The target is a Streptomyces protein of peptidase inhibitor family I36.

Target sequence: MRARKFVALAATGLSALGIGLATSGTANAAETCTSGYACLYYNSNYKGAFYRQYFDIPNYANYYFSASAAGSAGAGLSVKNNTASVDNWDSYNGIRIYYNSGYQGTSQGIPAYGQANLNPDLKNDNASGKFY

Starting nanobody (VHH), numbered sequentially along the chain: QVQLQESGGGLVQPGGSLRLSCAASGDISSIRAMGWYRQAPGHQRELVAVKFINRGDYYTESVKGRFTISRDNARKMVYLQMNSLKPEDTAVYYCNADAPTRPKTGGEPDQYWGQGTQVTVSS

The two are predicted to dock like this:
């Protein structure tokens, strides 16, 4: 298993005001997945912090987990190489999670309304995701 | 377009029960999930429950064991049975329906929403 990247999300270079205002607005209530989104979770079994993905993402490096109603473990870490499970609340589209950026390498599809823990080849080794 | 209409709200004492209904009309052929949100004064709207087609239903932690979501596909209805009501359940309750897009381009689409029905739990 690859070591998860540590991202010092004291958000080097980000203004405290920008972080506080934007993230405080979304963090004031327990956040859940949203209909139409695929939700990527830091921990297995849809636990911990999450990222709600609506569009294809060719490189997760600049996307970050936020606290969810299922926990805060992993909040602030990059989605890249730190995802353990996916709960897909998109009713039409599956999402395919890839090992490499640019939708390359081994992959795992999570169908519309499906949910899954990532396979060992992809757990904490995810780099991109595309709806299909 | 889909139209959603809630009913069944009202005033109830703590420990009481209410059943909310949501009727869907219009072009509902693509609706795959329906659910309930609520918004109390001074709070953000929060998800309460979702009825999915092919998976277990979602309930927010504070209502598990007290609320039950169900659907009647023939009548195009979704229901929220609310038991053991608490003052903290006081809110406007909104019906919601999934409005997926394909392909996923442009801005994020809005969900379909009802007008809301008030639930007040007080003695």
């Amino acid at each position: 298993m690859r070591a998860r990247k540590f991202v010092a999300l004291a958000a080097t270079g980000l203004s405290a005001l920008g972080i506080g205002l934007a993230t405080s607005g979304t963090a004031n209530a327990a956040e859940t997945c949203t209909s139409g989104y695929a939700c990527l979770y830091y921990n297995s079994n849809y636990k911990g912090a999450f990222y709600r993905q609506y569009f294809d993402i060719p490189n997760y490096a600049n996307y970050y987990f936020s606290a969810s109603a299922a926990g805060s473990a992993g909040a602030g870490l990059s989605v890249k190489n730190n995802t353990a499970s996916v709960d897909n609340w998109d009713s039409y589209n599956g999402i395919r999670i890839y090992y490499n950026s640019g939708y390359q390498g081994t992959s795992q599809g999570i169908p519309a309304y499906g949910q899954a823990n990532l396979n060992p080849d992809l757990k904490n080794d995810n780099a991109s995701g595309k709806f299909y | 377009q889909v139209q959603l209409q809630e009913s069944g709200g009202g005033l109830v004492q703590p420990g009481g029960s209410l059943r909310l209904s949501c009727a869907a009309s219009g072009d509902i052929s693509s609706i795959r999930a329906m659910g309930w949100y609520r918004q109390a004064p001074g709070h953000q709207r929060e998800l309460v429950a979702v009825k999915f087609i092919n998976r277990g239903d979602y309930y927010t932690e504070s209502v598990k064991g007290r609320f039950t979501i169900s659907r009647d596909n023939a009548r195009k209805m979704v229901y929220l049975q609310m038991n053991s009501l608490k003052p903290e359940d006081t809110a406007v309750y909104y019906c919601n329906a999934d409005a997926p897009t394909r392909p996923k381009t442009g801005g994020e689409p809005d969900q379909y929403w009802g007008q809301g029905t008030q639930v007040t739990v007080s003695s």

All structures and binding effects described here are computed, not measured.

## Mutant 1: R32->I

R32->I in the binder's CDR1 likely makes a far poorer binder than the parent sequence, meaning the best design so far. Arginine lies against target S91 and Y113, while the isoleucine mutant cannot be placed reliably. A short, branched side chain may lack the necessary reach. R32 stays.

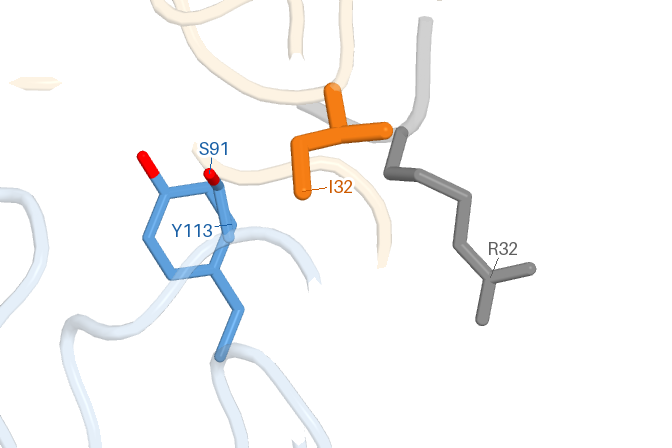
R32->I beside target S91 and Y113, with the old side chain in gray, the new one in orange and target residues in blue. The close-ups each come from a single predicted structure, whose polar contacts are dashed; the text follows the consensus of the predictions, so the two can differ.

## Mutant 2: S30->I

Swapped into the parent sequence, S30->I in CDR1 leaves predicted binding about the same. Serine only grazes target Y92, and isoleucine finds no lasting partner, so the position seems peripheral. The binder shifts, bringing its D98 against target S35. The mutation is not kept.

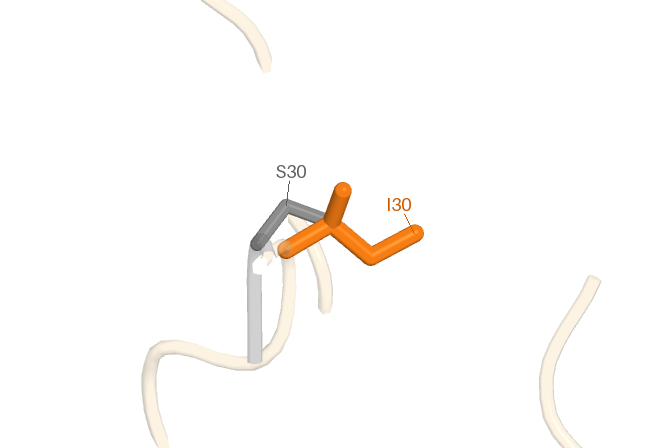
S30->I, with the old binder laid onto the new pose and no target residue close enough to draw.

## Mutant 3: T101->N

T101->N in CDR3 appears inconsequential for predicted binding. Threonine hydrogen-bonds to target Y54 and, through its backbone, to target N93; asparagine merely brushes Y54. As the pose shifts, binder L47 meets target T32 and binder D98 settles against target S35, perhaps offsetting the lost bonds. T101 stays.

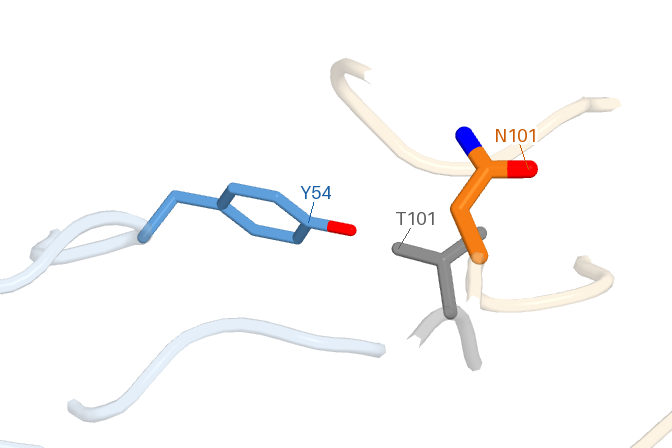
T101->N beside target Y54.

## Mutant 4: D98->E

D98->E in CDR3 is predicted to give a far poorer binder than the parent sequence. Aspartate hydrogen-bonds to target S35, S91 and Y113, but glutamate yields no dependable complex. The charge is unchanged, which suggests that one extra methylene puts the carboxylate out of register with its partners. The mutation is dropped.

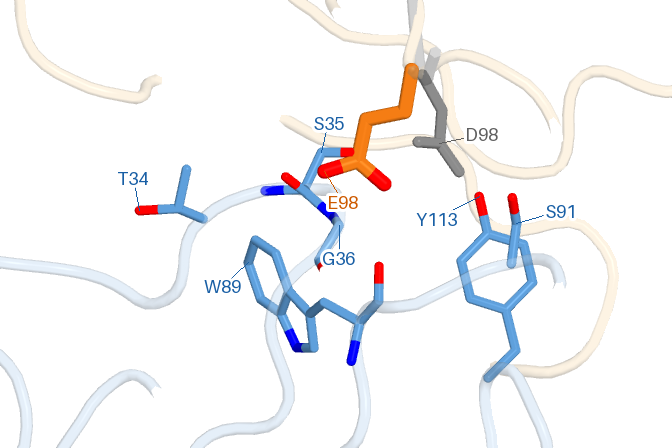
D98->E laid onto the parent's pose, among target T34, S35, G36, W89, S91 and Y113.

## Mutant 5: R55->K

Introduced into CDR2, R55->K impairs predicted binding. Arginine forms a salt bridge with target D87, rests against target Y113 and hydrogen-bonds to that residue's backbone. With lysine, the binder's placement is uncertain. Positive charge alone seems insufficient, since lysine lacks the flat guanidinium group that can serve several partners at once. R55 stays.

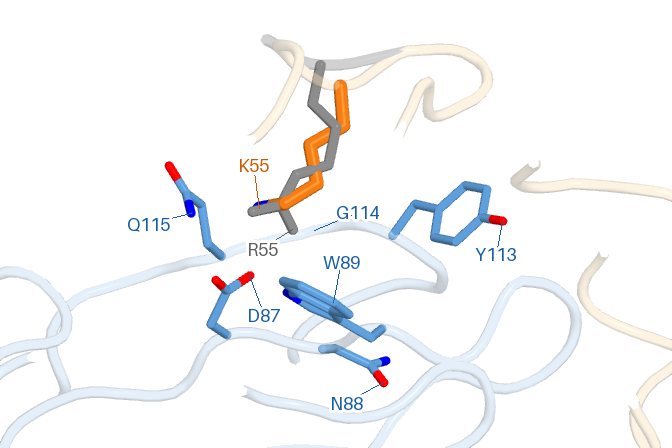
R55->K laid onto the parent's pose, with target residues including D87, W89 and Y113.

## Mutant 6: F52->I

F52->I in CDR2 appears detrimental to predicted binding. Phenylalanine sits against two target aromatics, W89 and Y113, whereas the mutant has no convincing bound arrangement. A smaller aliphatic side chain probably covers these rings less well. F52 is retained.

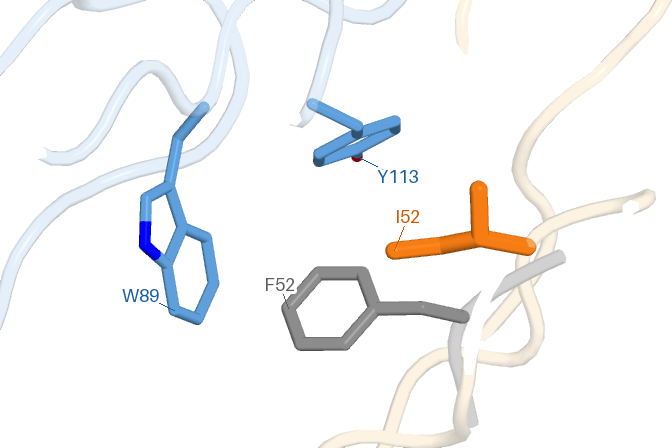
F52->I beside target W89 and Y113.

## Mutant 7: K104->Y

K104->Y in CDR3 is expected to make a much poorer binder. Lysine forms a salt bridge with target D90, hydrogen-bonds to the backbone of target G36 and Y54, and lies along target Y54, N93 and F131. The mutant cannot be positioned with confidence. A rigid, neutral ring presumably cannot replace a flexible chain with a charged tip. K104 stays.

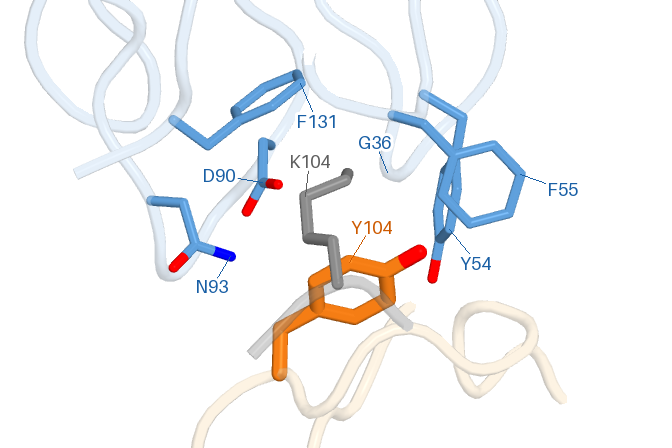
K104->Y laid onto the parent's pose, among target G36, Y54, F55, D90, N93 and F131.

## Mutant 8: D98->Y

Swapped into the parent sequence, D98->Y in CDR3 greatly boosts predicted binding. Aspartate's hydrogen bonds to target S35, S91 and Y113 give way to a ring resting on target S35 and G36. The pose shifts, so that binder R32 hydrogen-bonds to target Y92 and framework residue L47 of the binder touches target T32.

Small residues such as serine and glycine leave backbone accessible to a flat ring. Covering it may be worth more than the old bonds, which require a carboxylate to shed water. Y98 joins the parent sequence.

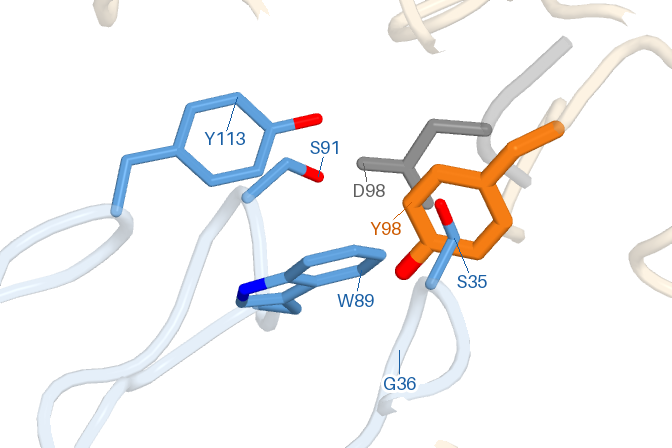
D98->Y among target S35, G36, W89, S91 and Y113.

## Mutant 9: R102->F

R102->F in CDR3 appears detrimental to predicted binding, though with some doubt. Both side chains contact target Y92, but in the mutant, binder R32 and P100 lose their hold on that tyrosine, including R32's hydrogen bond. Any cost may therefore come from disturbing neighbors. R102 stays.

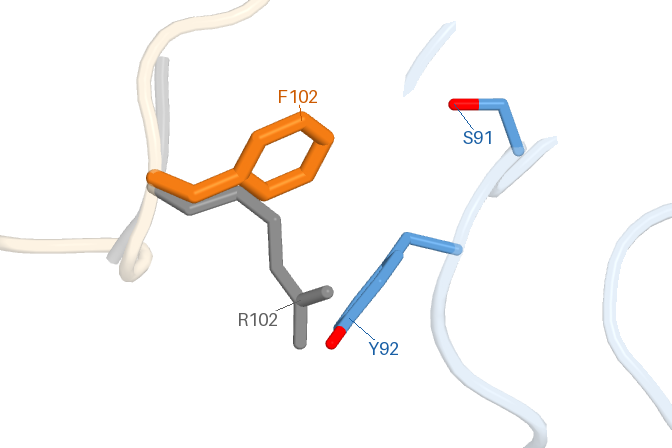
R102->F beside target S91 and Y92, with the old binder laid onto the new pose.

## Mutant 10: Y98->L

Y98->L in CDR3 is predicted to give a far poorer binder than the parent sequence. Tyrosine covers target S35 and G36, while leucine produces no trustworthy pose. Hydrophobicity alone seems inadequate here; the ring, its hydroxyl or both may matter. Y98 is retained.

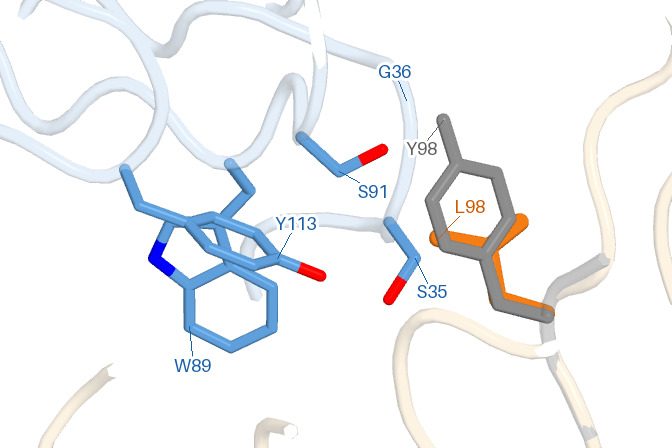
Y98->L laid onto the parent's pose, among target S35, G36, W89, S91 and Y113.

## Mutant 11: R55->H

Placed in CDR2, R55->H severely impairs predicted binding. In this parent, arginine pairs with target D87, hydrogen-bonds to the backbone of target N88 and Y113, and leans on Y113. No reliable complex emerges with histidine, which is shorter and mostly neutral. Together with the lysine result, this suggests a need for both arginine's charge and its shape. R55 stays.

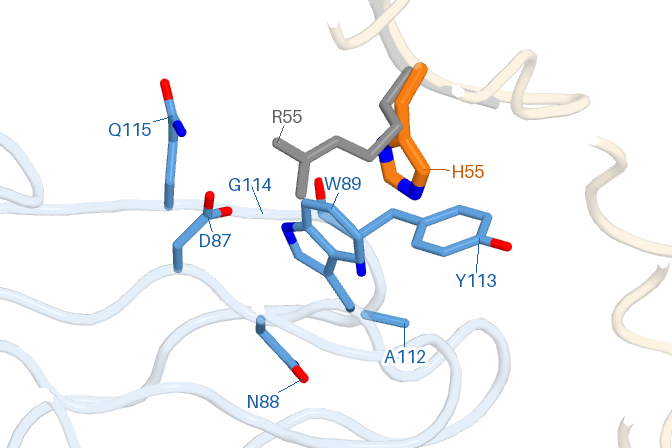
R55->H laid onto the parent's pose, with target residues including D87, N88 and Y113.

## Mutant 12: R32->V

R32->V in CDR1 appears highly detrimental to predicted binding. Arginine now lies against target S91 and Y92 and hydrogen-bonds to Y92, while its backbone bonds to target Y113. Valine leaves the pose unresolved. As with isoleucine, a short, beta-branched side chain may miss these surfaces or distort the loop. The mutation is dropped.

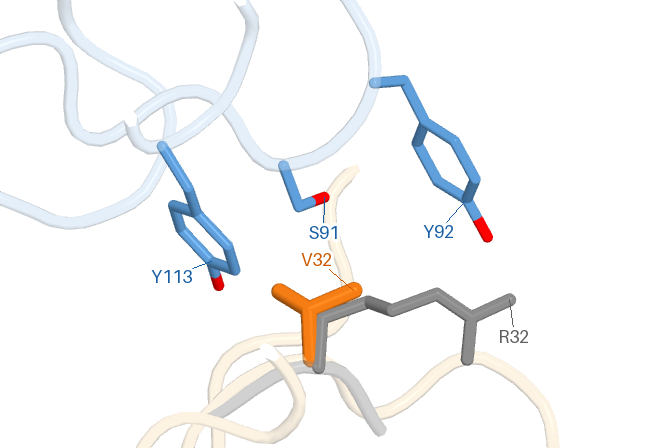
R32->V laid onto the parent's pose, beside target S91, Y92 and Y113.

## Mutant 13: F52->L

F52->L in CDR2 is expected to make a much poorer binder. Phenylalanine touches both target W89 and Y113, but leucine keeps only Y113, and binder P100 also loses target Y92. Both aliphatic replacements fare worse, supporting the idea that a ring is needed to span the aromatic pair. F52 stays.

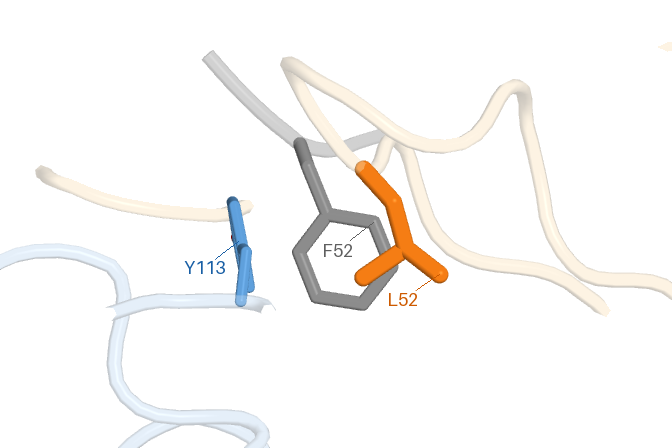
F52->L beside target Y113, with the old binder laid onto the new pose.

## Mutant 14: Q111->L

Swapped into the parent sequence, Q111->L in CDR3 greatly boosts predicted binding. Glutamine's hydrogen bond to the backbone of target S35 is replaced by leucine's contact with target Y37. In the shifted pose, binder Y98 reaches target Y54 and hydrogen-bonds to target D90. Binder R32 gains a backbone hydrogen bond to target S91, but loses its packing there and its bonds to target Y92 and Y113.

The benefit may come from burying leucine against an aromatic ring, from the reseating of binder Y98, or from both. L111 joins Y98 in the parent sequence.

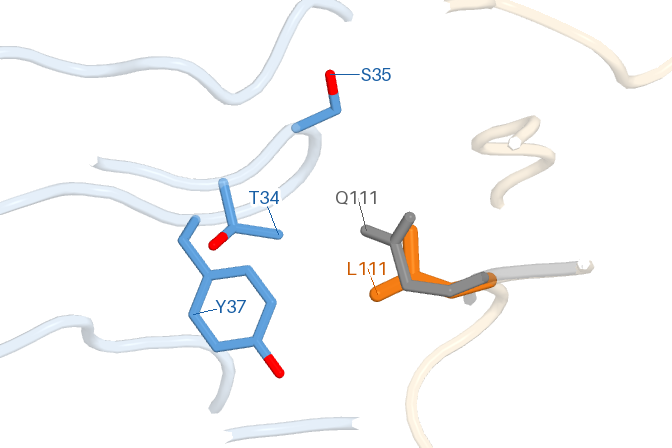
Q111->L beside target T34, S35 and Y37, with the old binder laid onto the new pose.

## Mutant 15: D110->S

D110->S in CDR3 appears highly detrimental to predicted binding. Aspartate hydrogen-bonds to target Y54 through its backbone, which serine shares, yet the mutant cannot be placed reliably. The contacts do not explain this; the side chain might help shape the loop. D110 stays.

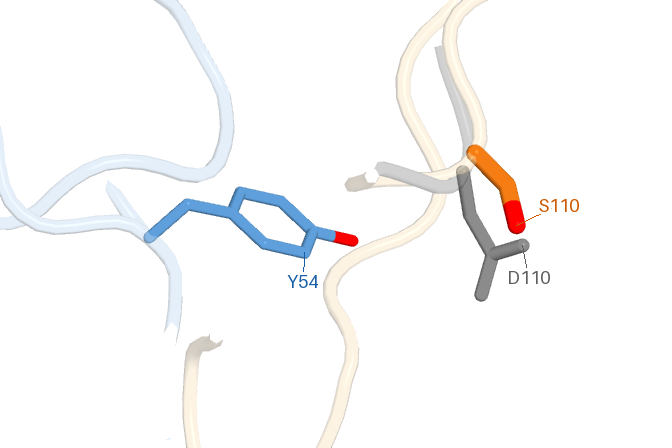
D110->S laid onto the parent's pose, beside target Y54.

## Mutant 16: Y98->F

Y98->F in CDR3 is predicted to give a far poorer binder than the parent sequence. Tyrosine contacts target G36, Y54 and D90 and hydrogen-bonds to D90. Without the hydroxyl, the ring lies on target S35 and G36 and the pose shifts. Binder K104 loses its contact with target F55 and its backbone bond to target D56, while binder R32 rearranges and binder L47 meets target T32. The hydroxyl may thus help seat the whole loop. Y98 is retained.

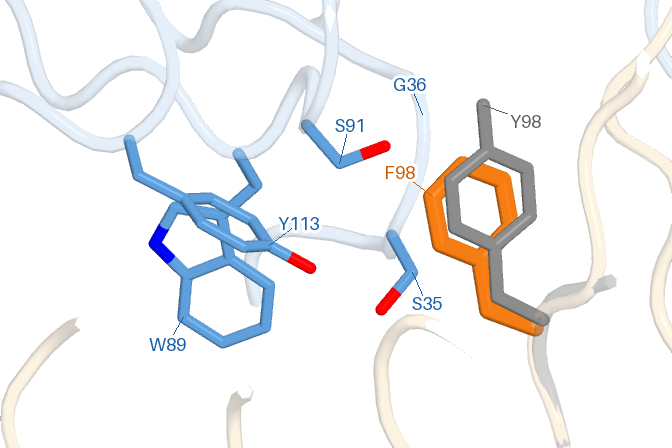
Y98->F among target S35, G36, W89, S91 and Y113, with the old binder laid onto the new pose.

## Mutant 17: G107->D

Introduced into CDR3, G107->D does not appreciably alter predicted binding. Glycine skims target F55, and aspartate makes only glancing contact with target K5, Y54 and F55. The pose shifts, with binder R32 and L47 changing partners as in the previous mutant. Binder Y98 also loses target Y54 and its hydrogen bond to target D90 at no evident cost, so that bond alone cannot explain tyrosine's advantage over phenylalanine. The mutation is not kept.

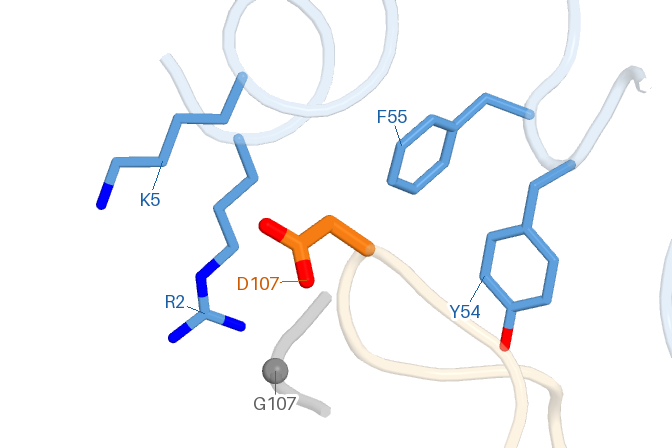
G107->D near target R2, K5, Y54 and F55, with the old binder laid onto the new pose.

## What this target wants

The best design carries D98->Y and Q111->L. It is predicted to bind far better than the starting nanobody, and its interface is modelled with confidence.

Final sequence: QVQLQESGGGLVQPGGSLRLSCAASGDISSIRAMGWYRQAPGHQRELVAVKFINRGDYYTESVKGRFTISRDNARKMVYLQMNSLKPEDTAVYYCNAYAPTRPKTGGEPDLYWGQGTQVTVSS

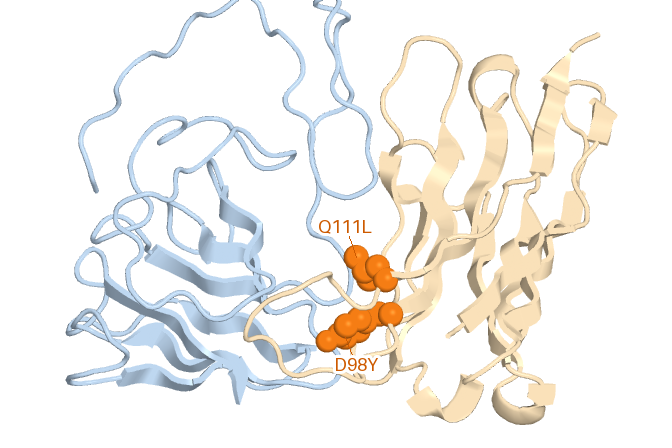
The whole final complex, with the target in pale blue, the binder in pale orange and the side chains from D98->Y and Q111->L as orange spheres.

In CDR3, the predictions favor tyrosine at binder position 98, against target G36, Y54 and D90, and nonpolar leucine at 111, against target Y37. They favor lysine at 104 to pair with target D90 and nearby backbone, and keeping aspartate at 110, for less obvious reasons.

In the other loops, they favor an aromatic ring at binder position 52 across target W89 and Y113, arginine at 55 facing target D87, and arginine at 32 beside target S91 and Y92. Binder L47 and Y58 also touch target W89, binder P100 meets target Y92, and binder P109 meets target Y54 and F55, although these positions are untested.

The predictions argue against branched aliphatic side chains at binder positions 32, 52 and 98, tyrosine at 104, histidine at 55, serine at 110 and probably phenylalanine at 102. Even the conservative-looking D98->E, R55->K and Y98->F are disfavored, while the mutations tried at 30, 101 and 107 make little difference. At the core of this interface, matching a side chain's general class seems insufficient: its length, shape and polar groups all need to fit.